# Mutating a minibinder against a bacterial DUF3768 domain-containing protein

Target sequence: MDGNDTTTHAHMPTSRTSRIAYLNDELRCHLRGGQLAVTYGILDFHGGVYVPEILERVRAFSDFSADNDPYYERDFGAFDFLGHRINWKIDYYDLDMRYRSTDPADPAITIRLLTVMLAAEY

Starting binder, 64 residues: MKAILPYKYKGKEHIKELPEGSSIIENEDESLTFSVPFPDGILIVFTLGSDDDDNDALLIFDFN

The predicted pose of the binder on its target:
């Protein structure tokens, strides 16, 4: 007499957005799985002596809200630093760095780039 | 104790206290070498100001 238990899966797969945000945090907070670019405006300000503190502020950034992170990817932030507006942003490229990645949740086909810049440079 | 860096910017003298674990070292050619620690033992090291060109470039580091 056959008896199969039907198992209800209590887990949902991690959403694609949660995976993107995780990979973005891995890069921003731990410098893993991507590239870091620091632009001229950051490097020129006081001859670059504030680069360490600016990178620390980027690493420690936690001011995400529905207003500035509406898609929950944690791919952008901004803060004031010594009278300047600093932006950081994560972009997702294909492996040729020609177009946006077709799946930013897949690091095997994505080059993830964190850029730290003055807001005025954008 | 944090390291101290005296430097000049726009004709003024400055003294900067560096974040814990960071260093900035002035080289003989007046360039600066930066060391910036990140969690998990990662250290970013780079040099600025060793070239007499305009420095419109950005610095790019690859972490795979």
């Amino acid at each position: 007499m056959d008896g199969n238990d039907t198992t209800t899966h209590a887990h949902m797969p991690t959403s694609r957005t949660s995976r993107i945000a995780y990979l973005n945090d891995e890069l921003r907070c731990h410098l893993r799985g991507g590239q870091l670019a620091v632009t001229y405006g950051i490097l020129d300000f006081h001859g670059g002596v504030y680069v360490p503190e600016i990178l620390e502020r980027v690493r420690a950034f936690s001011d995400f809200s529905a207003d500035n992170d509406p898609y929950y990817e944690r791919d952008f932030g901004a803060f004031d630093f010594l009278g300047h507006r600093i932006n950081w942003k994560i972009d997702y490229y294909d492996l040729d760095m020609r177009y946006r990645s077709t799946d930013p949740a897949d690091p095997a086909i994505t080059i993830r780039l964190l850029t730290v810049m003055l807001a005025a440079e954008y | 104790m944090k390291a101290i860096l005296p430097y000049k910017y726009k004709g003024k003298e400055h003294i900067k206290e560096l974040p814990e674990g960071s260093s900035i070292i002035e080289n003989e050619d007046e360039s600066l070498t930066f060391s910036v620690p990140f969690p998990d033992g990662i250290l970013i090291v780079f040099t600025l100001g060793s070239d007499d060109d305009d420095n419109d470039a950005l610095l790019i580091f690859d972490f795979n």

The site centred on a target strand, Q35 to T39, flanked by a loop carrying L31 and helical segments carrying Y40, L43, V51, P52 and L55. The binder's third strand paired with that strand through backbone hydrogen bonds, while its loops covered nearby hydrophobic side chains.

All structures and outcomes here were computed, and none was measured experimentally. Mutated positions belong to the binder, and "the parent sequence" means the best design at that point.

## Mutant 1

The mutation was S to T at position 23, a loop residue with no stable target contact. It was predicted to be harmful. The mutant could not be placed reliably on the target, which the contacts did not explain.

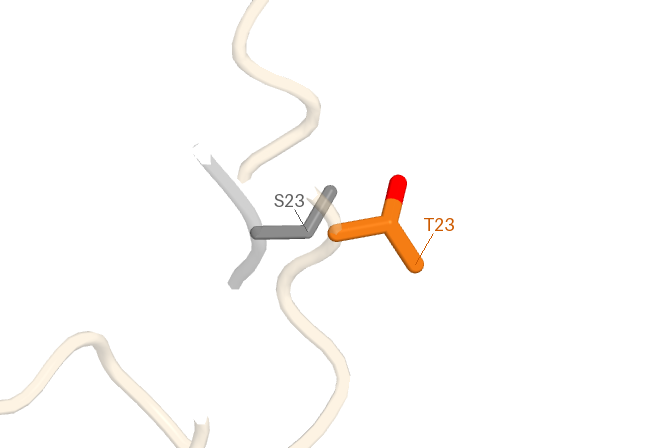
S to T at position 23 on the parent's pose, with the old side chain gray and the new one orange (target residues, when drawn, are blue). Here and below, any dashes link polar atoms that lie close in one sampled model; the text follows the consensus of the predictions, so the two can differ.

## Mutant 2

This mutant combined H to K at position 14, V to I at position 36 and I to D at position 42. H14 had grazed target H46, while loop residues V36 and I42 had rested against target P52 and L31, respectively. The set was predicted to be very harmful, and no dependable binding mode emerged. Putting a charge beside a leucine may have been costly, though that mutation was not tested alone.

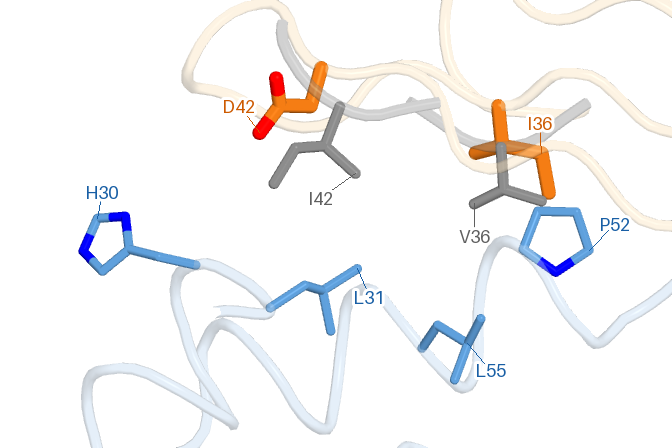
I to D at position 42 and V to I at position 36 on the parent's pose, with target H30, L31, P52 and L55.

## Mutant 3

I to T at position 4, E to P at position 20 and I to T at position 25 changed one first-strand and two loop residues, all without lasting target contacts. They were predicted to be harmless but no improvement, so the parent sequence stayed. The replacements also made no contacts, and small shifts elsewhere apparently mattered little.

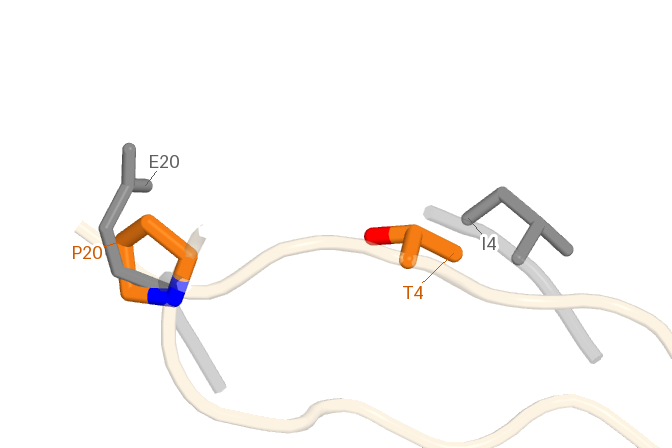
I to T at position 4 and E to P at position 20, with the parent overlaid on the mutant's pose.

## Mutant 4

Three loop mutations came together: I to T at position 25, D to K at position 40 and S to A at position 50. Only D40 had engaged the target, through a hydrogen bond to H30 and a salt bridge with R32. Predicted to be very helpful, all three entered the parent sequence.

None of the new residues made a steady contact, but the binder shifted. Its I42, I44 and F46 gained packing against target P52, V51 and L43, respectively, while its L5 and Y7 let go of target V49 and H46. Removing the salt bridge may have freed the hydrophobic loops to settle better, although no single mutation could be credited.

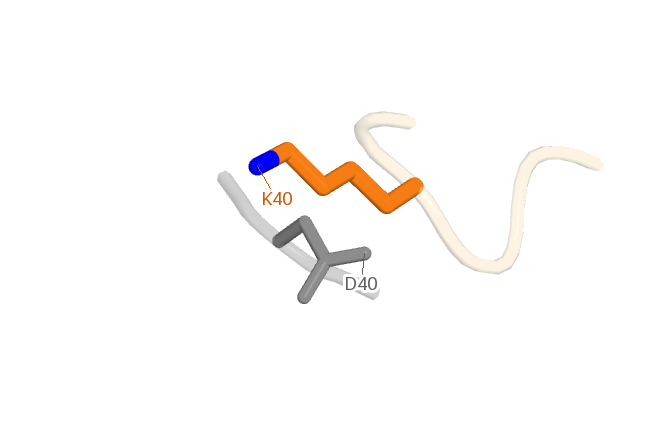
D to K at position 40, with the parent overlaid on the mutant's pose.

## Mutant 5

Next came F to N at position 63, near the C terminus. The phenylalanine had lain against target L31 and L36, with backbone hydrogen bonds to target G33 and G34. The swap was predicted to be very harmful. No convincing complex formed in the model, probably because a small polar amide could not cover two leucines as the ring had.

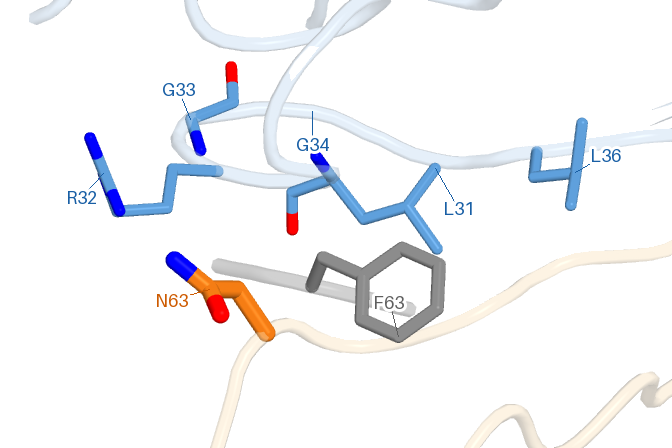
F to N at position 63, with target L31, R32, G33, G34 and L36.

## Mutant 6

The mutations were I to T at position 42, I to V at position 60 and F to Y at position 61. I42 had touched target P52, I60 had skimmed the target strand, and F61 had both packed and backbone-bonded with target L36. Together they were predicted to be very harmful, leaving the binder's placement uncertain. Hydroxyl groups at two hydrophobic contacts were a plausible cause.

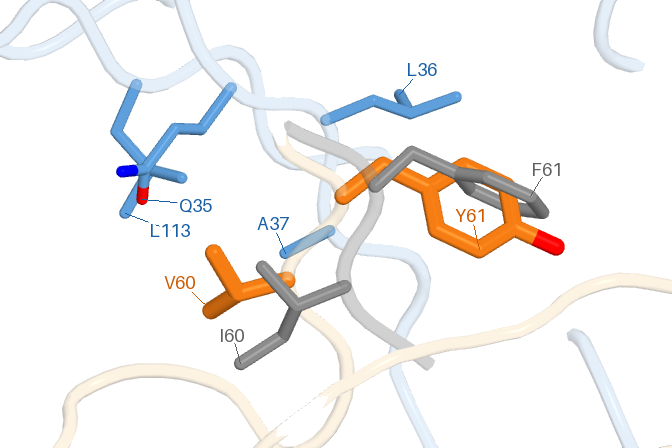
F to Y at position 61 and I to V at position 60, with target Q35, L36, A37 and L113.

## Mutant 7

A to V at position 57 altered a third-strand residue that had touched target Y40 and hydrogen-bonded to its backbone. The predicted effect was harmful. Valine kept both interactions, but binder N55 lost its contact with that tyrosine, suggesting that the branched side chain crowded this corner.

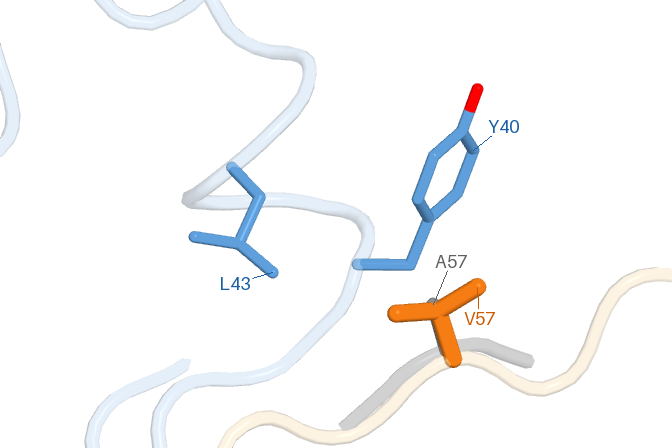
A to V at position 57, with target Y40 and L43.

## Mutant 8

E to D at position 17 shortened a second-strand residue with no persistent target contact. This was predicted to be helpful and was carried forward. Aspartate made no contact either, and binder A57 stopped packing against target Y40 while keeping its backbone bond. Neither observation clearly explained the gain.

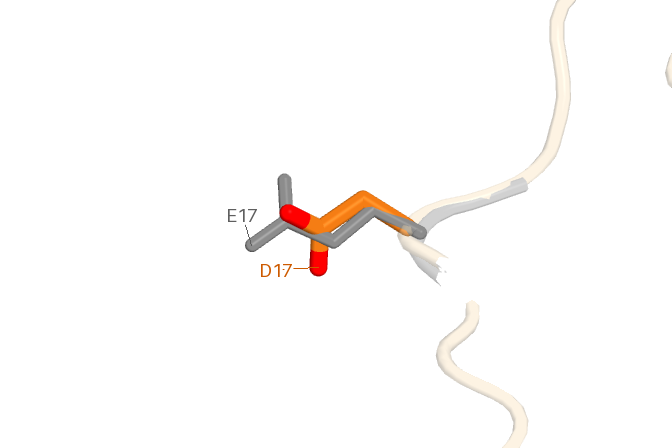
E to D at position 17.

## Mutant 9

P to Q at position 6, in the first strand, accompanied two reversions, D to E at position 17 and T to I at position 25. None of the old residues had engaged the target. The trio was predicted to be harmless, with no gain, and was not kept. Contacts were unchanged, and the result suggested that neither D17 nor T25 was indispensable.

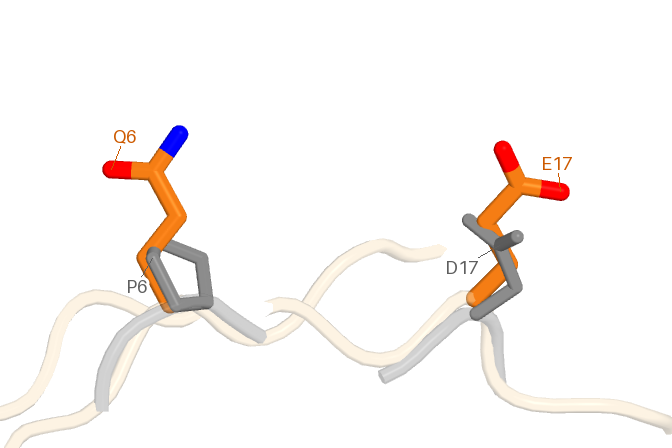
P to Q at position 6 and D to E at position 17.

## Mutant 10

F to D at position 63 replaced the ring covering target L31 and L36. It was predicted to be very harmful. Aspartate only brushed target L31 and G34 and lost the backbone bonds, and binder N55 and N64 lost packing too. A new hydrogen bond from binder D62 to target Q35 apparently could not compensate for a charge facing a hydrophobic patch.

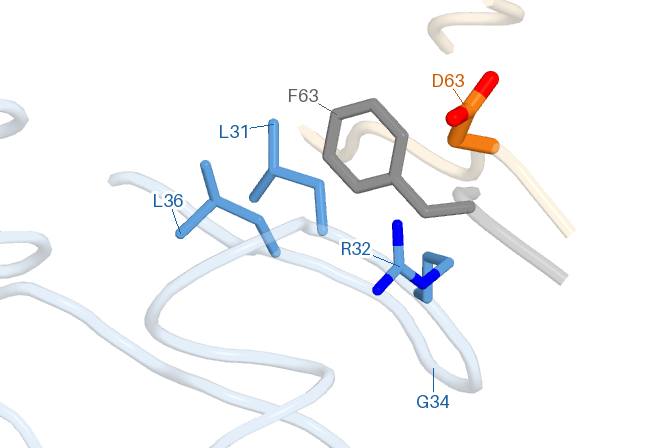
F to D at position 63, with target L31, R32, G34 and L36.

## Mutant 11

This mutant carried L to K at position 43, I to L at position 44 and L to Q at position 58. In that order, the old residues had grazed target P52 and packed against target V51 and T39. The combination was predicted to be harmful. Both loop positions kept their contacts and binder I60 gained one with target A37, but Q58 only skimmed the target strand. Losing leucine's packing there was a likely contributor.

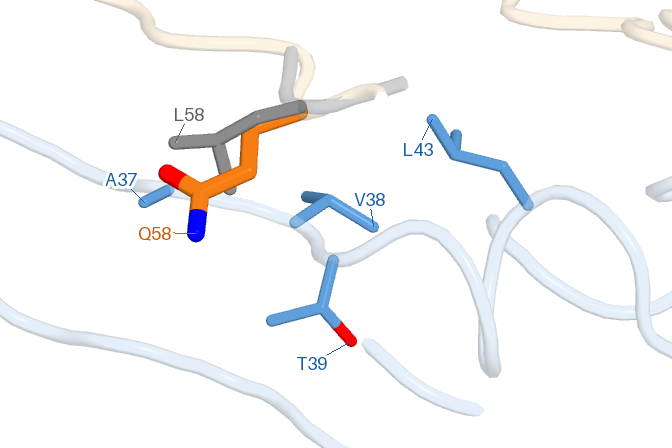
L to Q at position 58, with target A37, V38, T39 and L43.

## Mutant 12

Here the mutations were K to E at position 12, K to D at position 40 and N to T at position 55. Only loop residue N55 had touched the target, at Y40. The prediction was that they were harmful. Threonine kept that contact and binder A57 regained packing there, but D40 did not recover its original salt bridge. The contacts offered no clear cause, though two charge reversals might have worsened longer-range electrostatics.

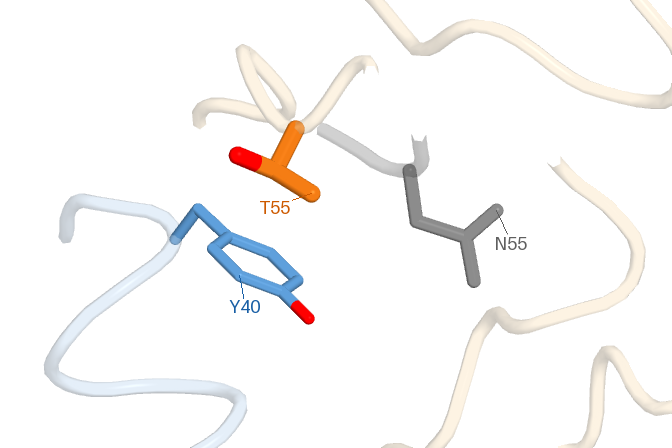
N to T at position 55, with target Y40.

## Mutant 13

A to V at position 57 came with I to V at position 60 and N to D at position 64. A57 had backbone-bonded to target Y40, I60 had skimmed the target strand, and terminal N64 had touched and hydrogen-bonded to target G34. The set was predicted to be very harmful. The valines packed against target Y40 and A37, but D64 merely brushed target G33. Losing the terminal bond may have added to the cost already seen for V57.

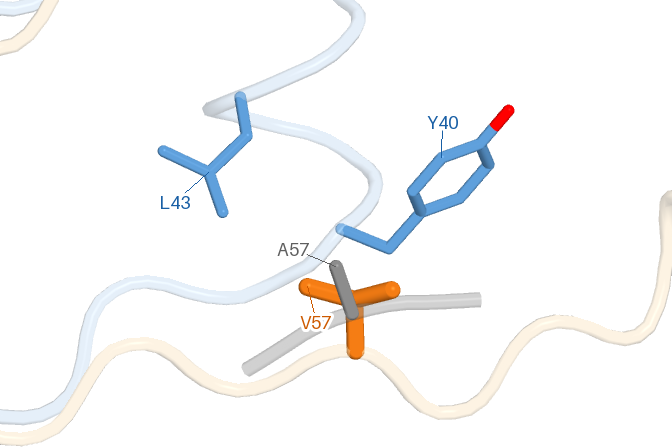
A to V at position 57, with target Y40 and L43.

## Mutant 14

The mutations were L to K at position 59, I to P at position 60 and N to F at position 64. L59 had backbone-bonded to target V38 and touched target L43, I60 had made glancing contacts, and N64 had held target G34. They were predicted to be very harmful, with no reliable docking. Proline lacks a backbone NH and could have distorted the strand, while lysine put charge at a hydrophobic contact.

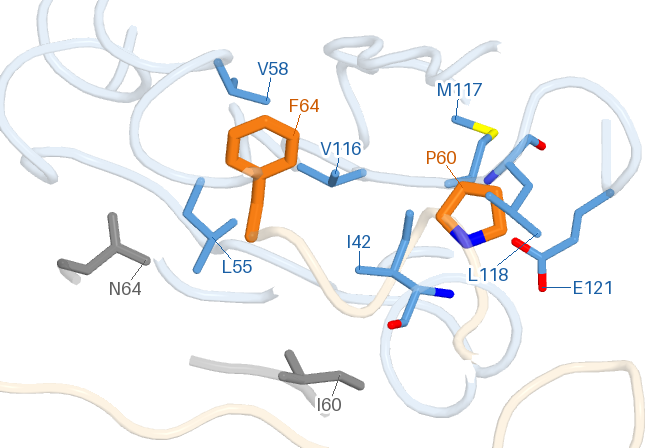
N to F at position 64 and I to P at position 60 on the parent's pose, with target residues including I42, L55, V58 and L118.

## Mutant 15

This mutant joined F to L at position 46, A to L at position 57 and N to S at position 64, whose target partners had been L43, Y40 and G34, respectively. Its predicted effect was very harmful. Binder L46 touched target Y40 and L43, L57 also pressed against that tyrosine, and S64 backbone-bonded to target G34. Binder N55 lost its contact, as in mutant 7, so crowding may have contributed, along with loss of the ring.

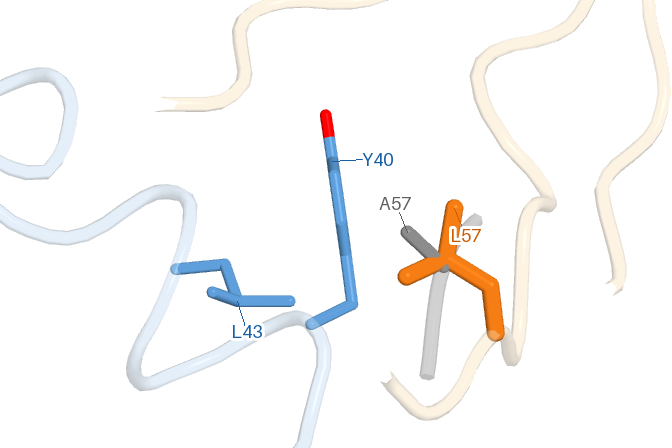
A to L at position 57, with target Y40 and L43.

## Mutant 16

Three loop phenylalanines changed: F to M at position 38, F to L at position 46 and F to W at position 63. F38 had covered target L31, L36 and L55, F46 target L43, and F63 target L31 and L36. The result was predicted to be very harmful. Methionine retained only target L55, whereas leucine added target Y40 and tryptophan kept the old contacts. Thinner packing or a poorer fit could have been responsible, since all three remained hydrophobic.

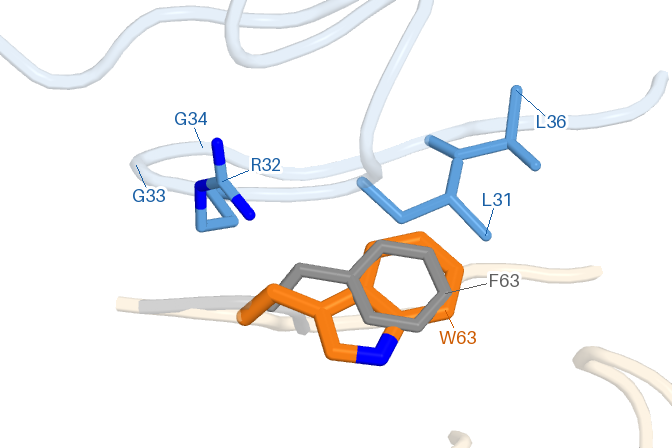
F to W at position 63, with target L31, R32, G33, G34 and L36.

## Mutant 17

The mutations were F to W at position 46, L to Q at position 59 and I to K at position 60. F46 and L59 had shared target L43, while I60 had lightly touched the target strand. This was predicted to be very harmful, and the model found no trustworthy arrangement. Added bulk and polarity around target L43 may have disrupted the packing.

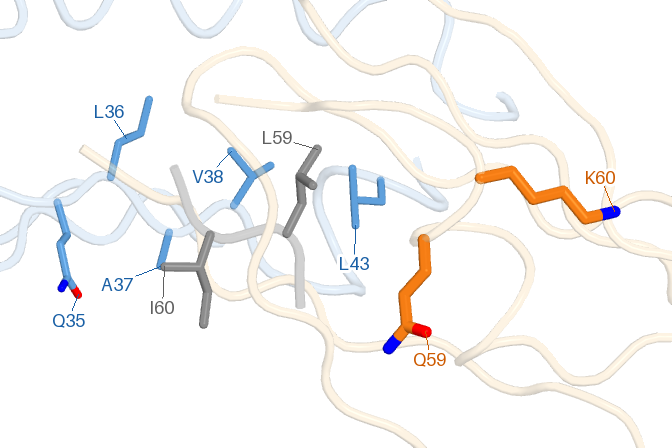
L to Q at position 59 and I to K at position 60 on the parent's pose, with target Q35, L36, A37, V38 and L43.

## The best design and what the predictions favored

Mutant 8 was the best overall, with a large predicted improvement over the start. It carried E to D at position 17, I to T at position 25, D to K at position 40 and S to A at position 50, none in steady contact with the target.

Final binder: MKAILPYKYKGKEHIKDLPEGSSITENEDESLTFSVPFPKGILIVFTLGADDDDNDALLIFDFN

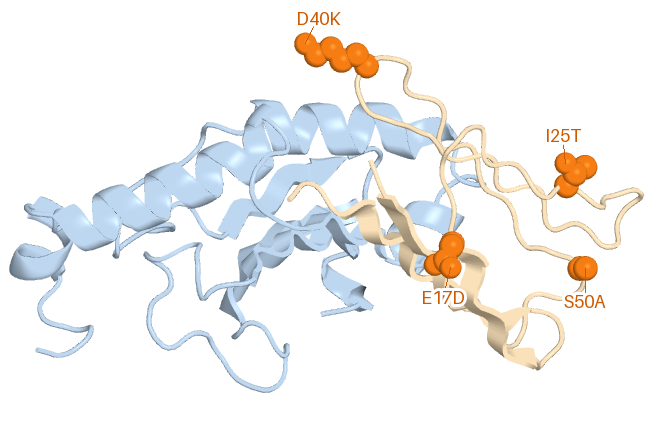
The final complex, with the target pale blue, the binder pale orange and side chains that differ from the start as orange spheres.

The predictions favored a binder that extended the target's sheet, with backbone bonds from binder positions 57, 59, 61 and 63 to target Y40, V38, L36 and G33/G34. The clearest side-chain preferences, from single mutations, were phenylalanine over small polar residues at 63 and alanine over valine at 57.

Combined mutants suggested, less directly, keeping phenylalanines at 38, 46 and 61 against the target's leucines, aliphatic residues at 42, 58 and 59, and asparagine at 64 beside target G34. Binder I44 and N55 added contacts with target V51 and Y40. The predictions argued against polar or charged groups in the hydrophobic contacts, proline in the pairing strand, extra bulk beside target Y40, and treating hydrophobic side chains as interchangeable.